# Editing a minibinder against an FkbM methyltransferase domain protein

The target is the methyltransferase FkbM domain-containing protein from a Rhodospirillaceae bacterium.

Target sequence: MFSQREEEQYILNYFGDTGVFLDIGAYHPEKFSNVRALYERGWVGMCVEPSPNCYPVLEEFYKDTDVEVYGCAITGHTGEIELYDSNGDALSSIDKNHVDKWTKDYGSKFDKITVPCFTLSDLLEKSKYKQFNFVSIDVENDRLGIDILKQVDLYSVGMICLECSYEHRKEVKSYMAGWKEVYSNAENIILCR

Starting binder: GKNYSEEEREILERLRRESLEFARRNGFSEQQIDGFERRYDEVVGGAKEDDELQAILYKLVREMKPLGIFERWIQKLAERLIAEYNQ

Structure prediction before any mutation:
């Protein structure tokens, strides 16, 4: 099982052996991956990960495959953005207040770096993939995650897994009216149609 | 903060107690244990009156993310406690 919690079983039960995924905030090809089990079935798609401590691992794993890996962030603009980068342990965020809490309470360490960023539409101009069946969004910031969700063309999407705090899930479900919540935990909500 | 019911207080105290027992038995550092206790106190003490117990427990789990394996154990405990509370 590759996902952070039980996400994988809901994803695999919903989908067949072929499709196209979009994994925003991909982190690692194995650890906490919502798409690795789909890849093992024969799926292809895109992984997007801004951390230079993380995306080279994704690039090496997916090398010589039809899975595209992009070392960038998805935001509301194309350009550059500051990232508070962790040392490879899935805690990186654009939110200084959030990372300052981790440092204060747990001694977590972050480096402030500049990374390239794109709107989703601008990034898709570089990709052979334009439509997706499964979309995973995990960017360690609820507002950014929701803004990214609103950039996704849902035409071909059957299921979305969104990392989102409990208090913002009402807004997400209102935006996704007509979709069914099939799973949630402390981190993620999964919606399908 | 929130004025917890007797049942809600019992659930939260069980989460705290069992998490600390797990941490001590498994050799987590004093910094990790202190971080857990600070986040627990802030989340539990800062909850709004209309916050559901599930929302509070989910927030507790999310606030423990830097603790790695300890957070994963807490998440399993929280899910069990939510299930007990809702039956």

Nothing here has been assayed: the structures and all effects on binding are a model's predictions.

## Arg39Ile/Met64Phe

Arg39Ile/Met64Phe is a far poorer predicted binder than the starting design, which remains the baseline. The binder's Arg39, on helix 2, lies against target Lys101 and Tyr106 and forms a salt bridge with Asp105, while Met64 on helix 3 grazes that tyrosine. Losing the bridge may matter, but the mutant cannot be placed reliably.

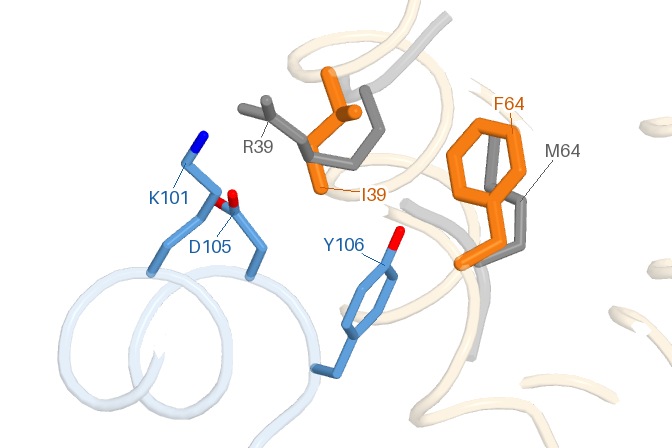
Arg39Ile/Met64Phe, with old side chains gray, new ones orange, and target Lys101, Asp105 and Tyr106 blue. Dashes in these pictures mark polar contacts in a single prediction; the discussion ignores those that don't recur across predictions.

## Ala55Glu/Tyr58Arg

Ala55Glu/Tyr58Arg gives a much poorer predicted binder, with no dependable pose. In the baseline, both helix 3 residues rest on target Tyr166, and Tyr58 also covers the target's Asn185 and Ala186. This patch may need an aromatic ring that arginine cannot replace.

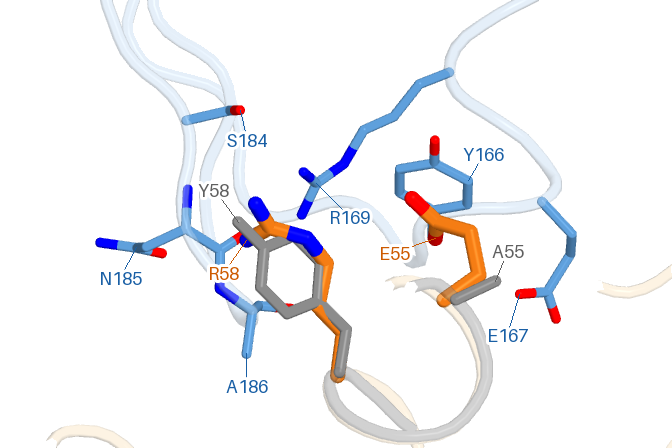
Ala55Glu/Tyr58Arg overlaid on the baseline pose, near target Tyr166, Asn185 and Ala186.

## Ala55Lys/Ile56Val/Gln75Asn

Ala55Lys/Ile56Val/Gln75Asn is a better predicted binder and becomes the baseline. Lys55 keeps the contact with target Tyr166, perhaps offering the ring more hydrocarbon surface. Binder position 56 has no consistent partner on the target before or after. On helix 4, the shorter Asn75 still meets target Arg5 but loses the hydrogen bond. These contacts do not clearly explain the gain.

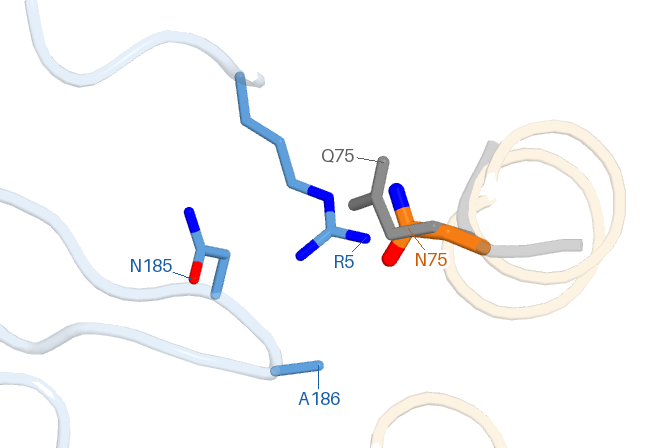
Gln75Asn beside target Arg5, Asn185 and Ala186.

## Arg39Lys/Gly68Met/Glu79Asn

With Arg39Lys/Gly68Met/Glu79Asn, the design is a far better predicted binder, and all three edits carry forward. Lys39 retains the salt bridge to target Asp105. In the binder's loop, Met68 reaches target Phe32, where glycine had no lasting contact. Glu79 only brushed target Asn185, whereas Asn79 settles against it and hydrogen-bonds to the neighbouring Ser184 backbone.

Elsewhere, the binder's Lys65 gains target Trp102 and Glu187 as partners, while its Arg38 and Glu71 lose salt bridges to target Asp105 and Arg5. The new contacts plausibly outweigh these losses, though no single edit can be credited.

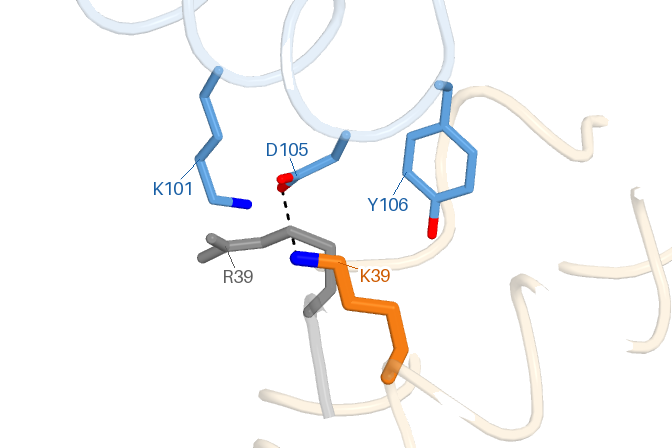
Arg39Lys beside target Lys101, Asp105 and Tyr106.

## Arg38Ser/Arg62Lys/Asn75His

Arg38Ser/Arg62Lys/Asn75His is a much poorer predicted binder than this new baseline, and its placement is uncertain. The binder's Arg38 has no stable contact to lose, but its Arg62 bridges target Glu163 and Glu187 and hydrogen-bonds to Ser165. Both Arg62 and Asn75 also bond to the target's Ala186 backbone. Lysine probably cannot serve as many partners as arginine's branched head, and histidine may fit badly.

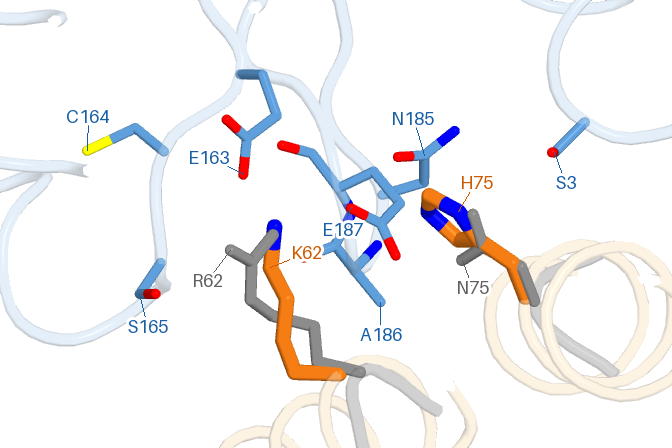
Arg62Lys/Asn75His overlaid on the baseline pose, near target Glu163, Ser165, Ala186 and Glu187.

## Lys39Ile/Glu52Met/Met68Phe

Combining Lys39Ile/Glu52Met/Met68Phe yields a far poorer predicted binder. Ile39 touches target Asp105 but cannot pair with its charge, and Met52, in a binder loop, gives up the hydrogen bond and most of the contact with target Tyr166. Phe68 extends from target Phe32 to Asp89, Ala90 and Leu91, and other helix 2 residues gain salt bridges, apparently without compensating.

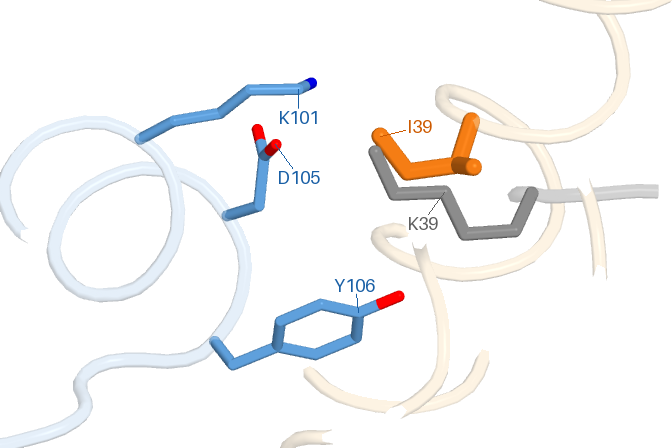
Lys39Ile with target Lys101, Asp105 and Tyr106.

## Met64Gln/Arg72Glu/Asn75Ile

The Met64Gln/Arg72Glu/Asn75Ile mutant is a much poorer predicted binder that the model cannot dock convincingly. The binder's Met64 is peripheral, but its Arg72 leans on target Gln4 and Phe32. Reversing that charge could hurt, as could isoleucine's inability to make Asn75's side-chain hydrogen bond to target Ala186.

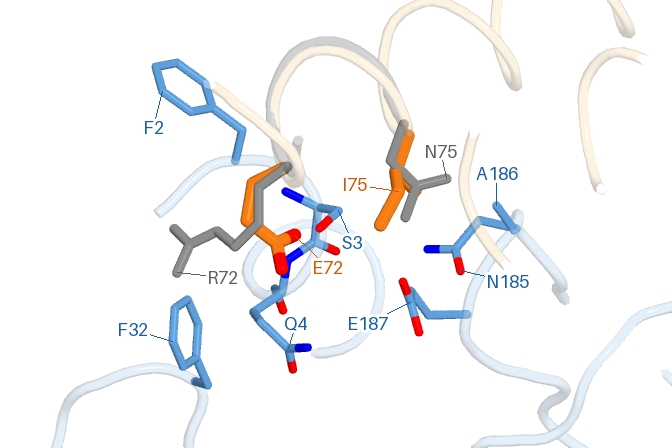
Arg72Glu/Asn75Ile overlaid on the baseline pose, near target Gln4, Phe32, Asn185 and Ala186.

## Gln54Leu/Pro66Ala/Glu71Leu

Gln54Leu/Pro66Ala/Glu71Leu makes a far poorer predicted binder, with an unresolved pose. In the baseline, Gln54 touches target Tyr166, and Pro66 nestles among target Leu91, Trp102 and Tyr106. Replacing the binder's Glu71 should relieve repulsion from target Glu187, but alanine may underfill the proline's hydrophobic site.

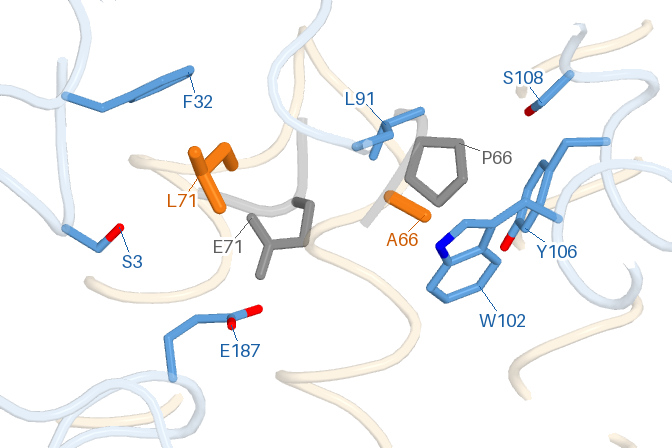
Pro66Ala/Glu71Leu overlaid on the baseline pose, near target Leu91, Trp102, Tyr106 and Glu187.

## Phe22Pro/Asn79Gln

After Phe22Pro/Asn79Gln, the design is a much poorer predicted binder. The longer Gln79 loses the bond to the target's Ser184 backbone and only skims that strand. Binder position 22 loses just a glancing contact with target Phe2, but proline within helix 1 may disturb the fold.

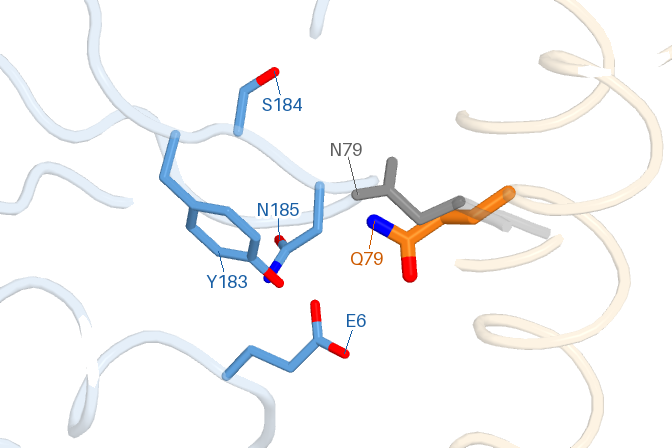
Asn79Gln beside target Tyr183, Ser184 and Asn185.

## Glu63Tyr/Pro66Phe

Glu63Tyr/Pro66Phe is a far poorer predicted binder and finds no trustworthy placement. Tyrosine cannot keep the salt bridge from binder Glu63 to target Lys101, and phenylalanine may be too bulky for the proline's niche beside target Trp102.

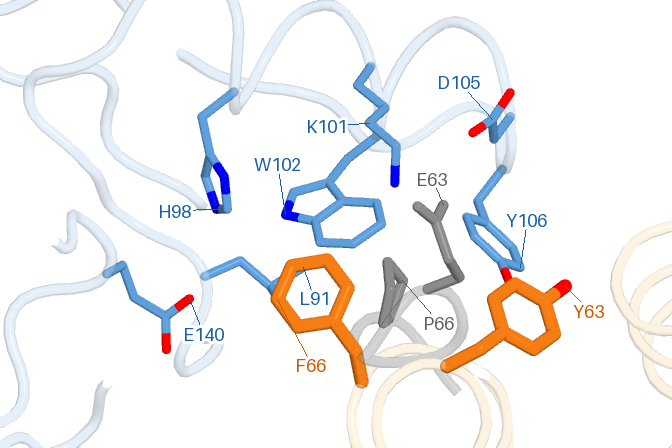
Glu63Tyr/Pro66Phe overlaid on the baseline pose, near target Leu91, Lys101, Trp102 and Tyr106.

## Tyr58Arg/Glu63Ala/Asn75Val

Together, Tyr58Arg/Glu63Ala/Asn75Val produce a much poorer predicted binder of uncertain orientation. The edits remove the ring against target Tyr166, the acid paired with target Lys101 and the amide bonded to target Ala186. Any of these losses could be responsible.

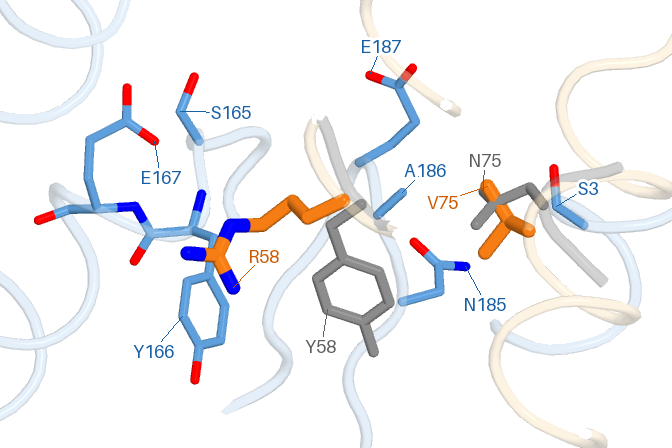
Tyr58Arg/Asn75Val overlaid on the baseline pose, near target Tyr166, Asn185 and Ala186.

## Lys55Ala/Pro66Val

Lys55Ala/Pro66Val leaves a far poorer predicted binder, without a reliable pose. The starting design docks with Ala55, so suspicion falls more on Val66, although the reversion may also cost something. Proline's compact ring or its backbone constraint may be what suits target Leu91, Trp102 and Tyr106.

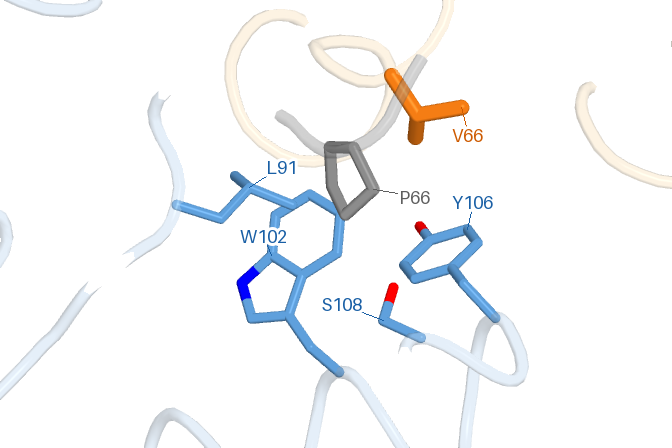
Pro66Val among target Leu91, Trp102 and Tyr106.

## Glu52Trp/Val61Met/Leu67Tyr

With Glu52Trp/Val61Met/Leu67Tyr, the mutant is a much poorer predicted binder, and its contacts cannot be assigned. In the baseline, Glu52 hydrogen-bonds to target Tyr166, while Val61 and Leu67 sit against target Ala186 and Tyr106, respectively. Every replacement is larger, so crowding is plausible.

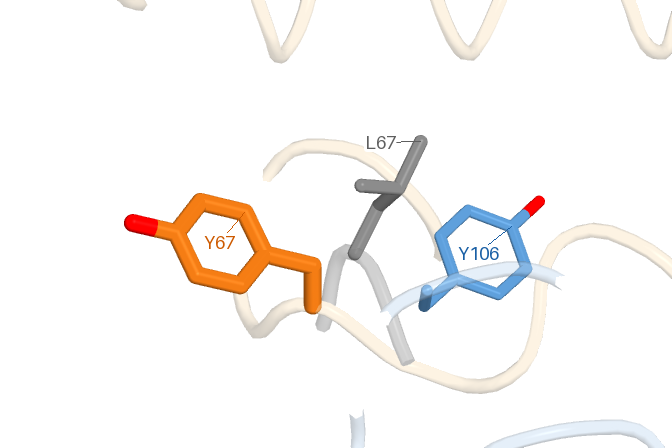
Leu67Tyr overlaid on the baseline pose, near target Tyr106.

## Gln54Ala/Tyr58Trp/Lys76Met

Gln54Ala/Tyr58Trp/Lys76Met is a far poorer predicted binder with no clear docking position. Alanine shortens a side chain that touches target Tyr166, and methionine removes a positive charge beside target Glu6. Trp58 stays aromatic but may not fit the tyrosine's space over target Asn185 and Ala186.

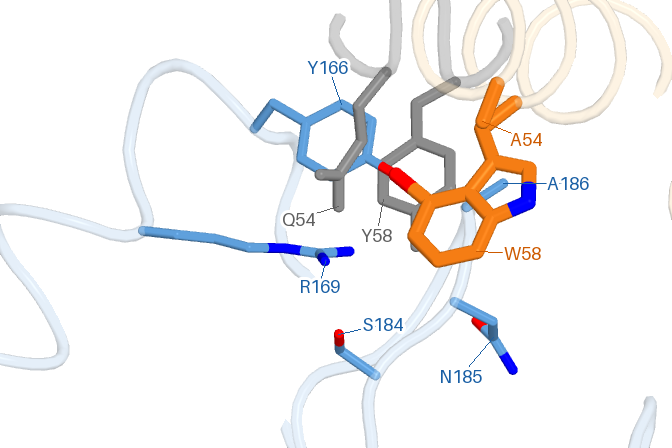
Gln54Ala/Tyr58Trp beside target Tyr166, Asn185 and Ala186.

## Glu71Ala/Arg72Gln

Glu71Ala/Arg72Gln gives a better predicted binder, and both helix 4 edits are kept. Ala71 makes no persistent contact but removes a negative charge near target Glu187. Gln72 lets go of target Gln4 while staying against Phe32. The binder's Glu63 and Lys65 also settle against target Lys101 and Glu140. Reduced repulsion is a likely contributor, though the edits are not tested separately.

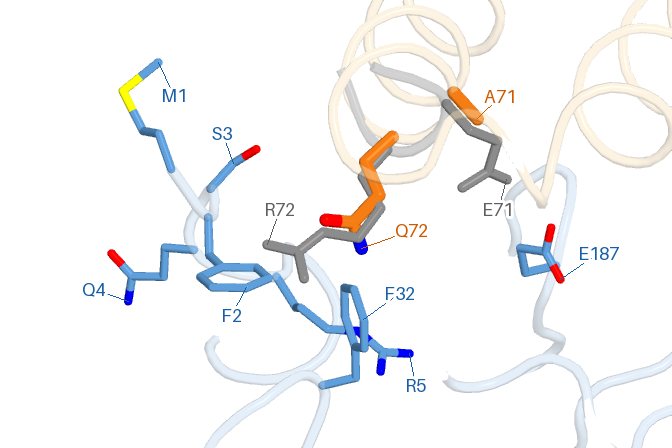
Glu71Ala/Arg72Gln near target Gln4, Phe32 and Glu187.

## The final design and what the target favors

The best design carries Arg39Lys/Ala55Lys/Ile56Val/Gly68Met/Glu71Ala/Arg72Gln/Gln75Asn/Glu79Asn. It is a far better predicted binder than the start, with a confidently modelled interface.

Final sequence: GKNYSEEEREILERLRRESLEFARRNGFSEQQIDGFERKYDEVVGGAKEDDELQKVLYKLVREMKPLMIFAQWINKLANRLIAEYNQ

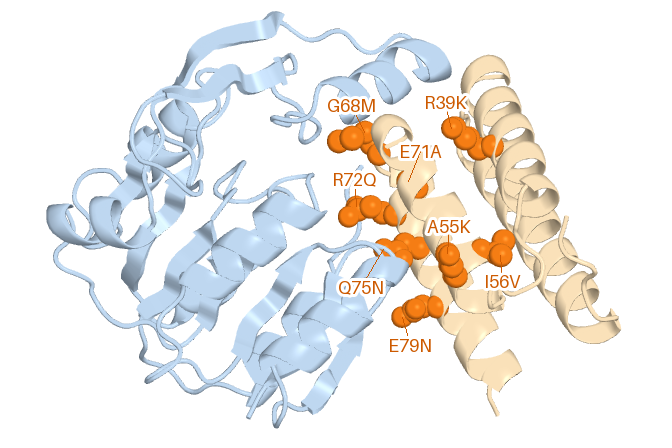
The final complex, with the target pale blue, the binder pale orange and side chains that differ from the start as orange spheres.

Since the edits come in groups, preferences at single positions are inferences. The predictions favor an interface centred on binder helix 3. There, Tyr58 lies over target Tyr166, Asn185 and Ala186, supported by the binder's Glu52, Gln54 and Lys55, and Pro66 fits among target Leu91, Trp102 and Tyr106. Complementary charges accompany this packing: binder Arg62 pairs with target Asp142, Glu163 and Glu187, while binder Lys65, Glu63 and Lys39 pair with target Glu140, Lys101 and Asp105, respectively.

Beyond that helix, the predictions favor methionine at binder position 68 and glutamine at 72 against target Phe32, short amides at 75 and 79 for the backbone of target Ala186 and Ser184, and a small neutral residue at 71. They disfavor an acid beside target Glu187, proline within helix 1, extra bulk at established contacts, and combinations that replace the binder's Tyr58, Arg62, Glu63 or Pro66 or remove its positive charge at 39.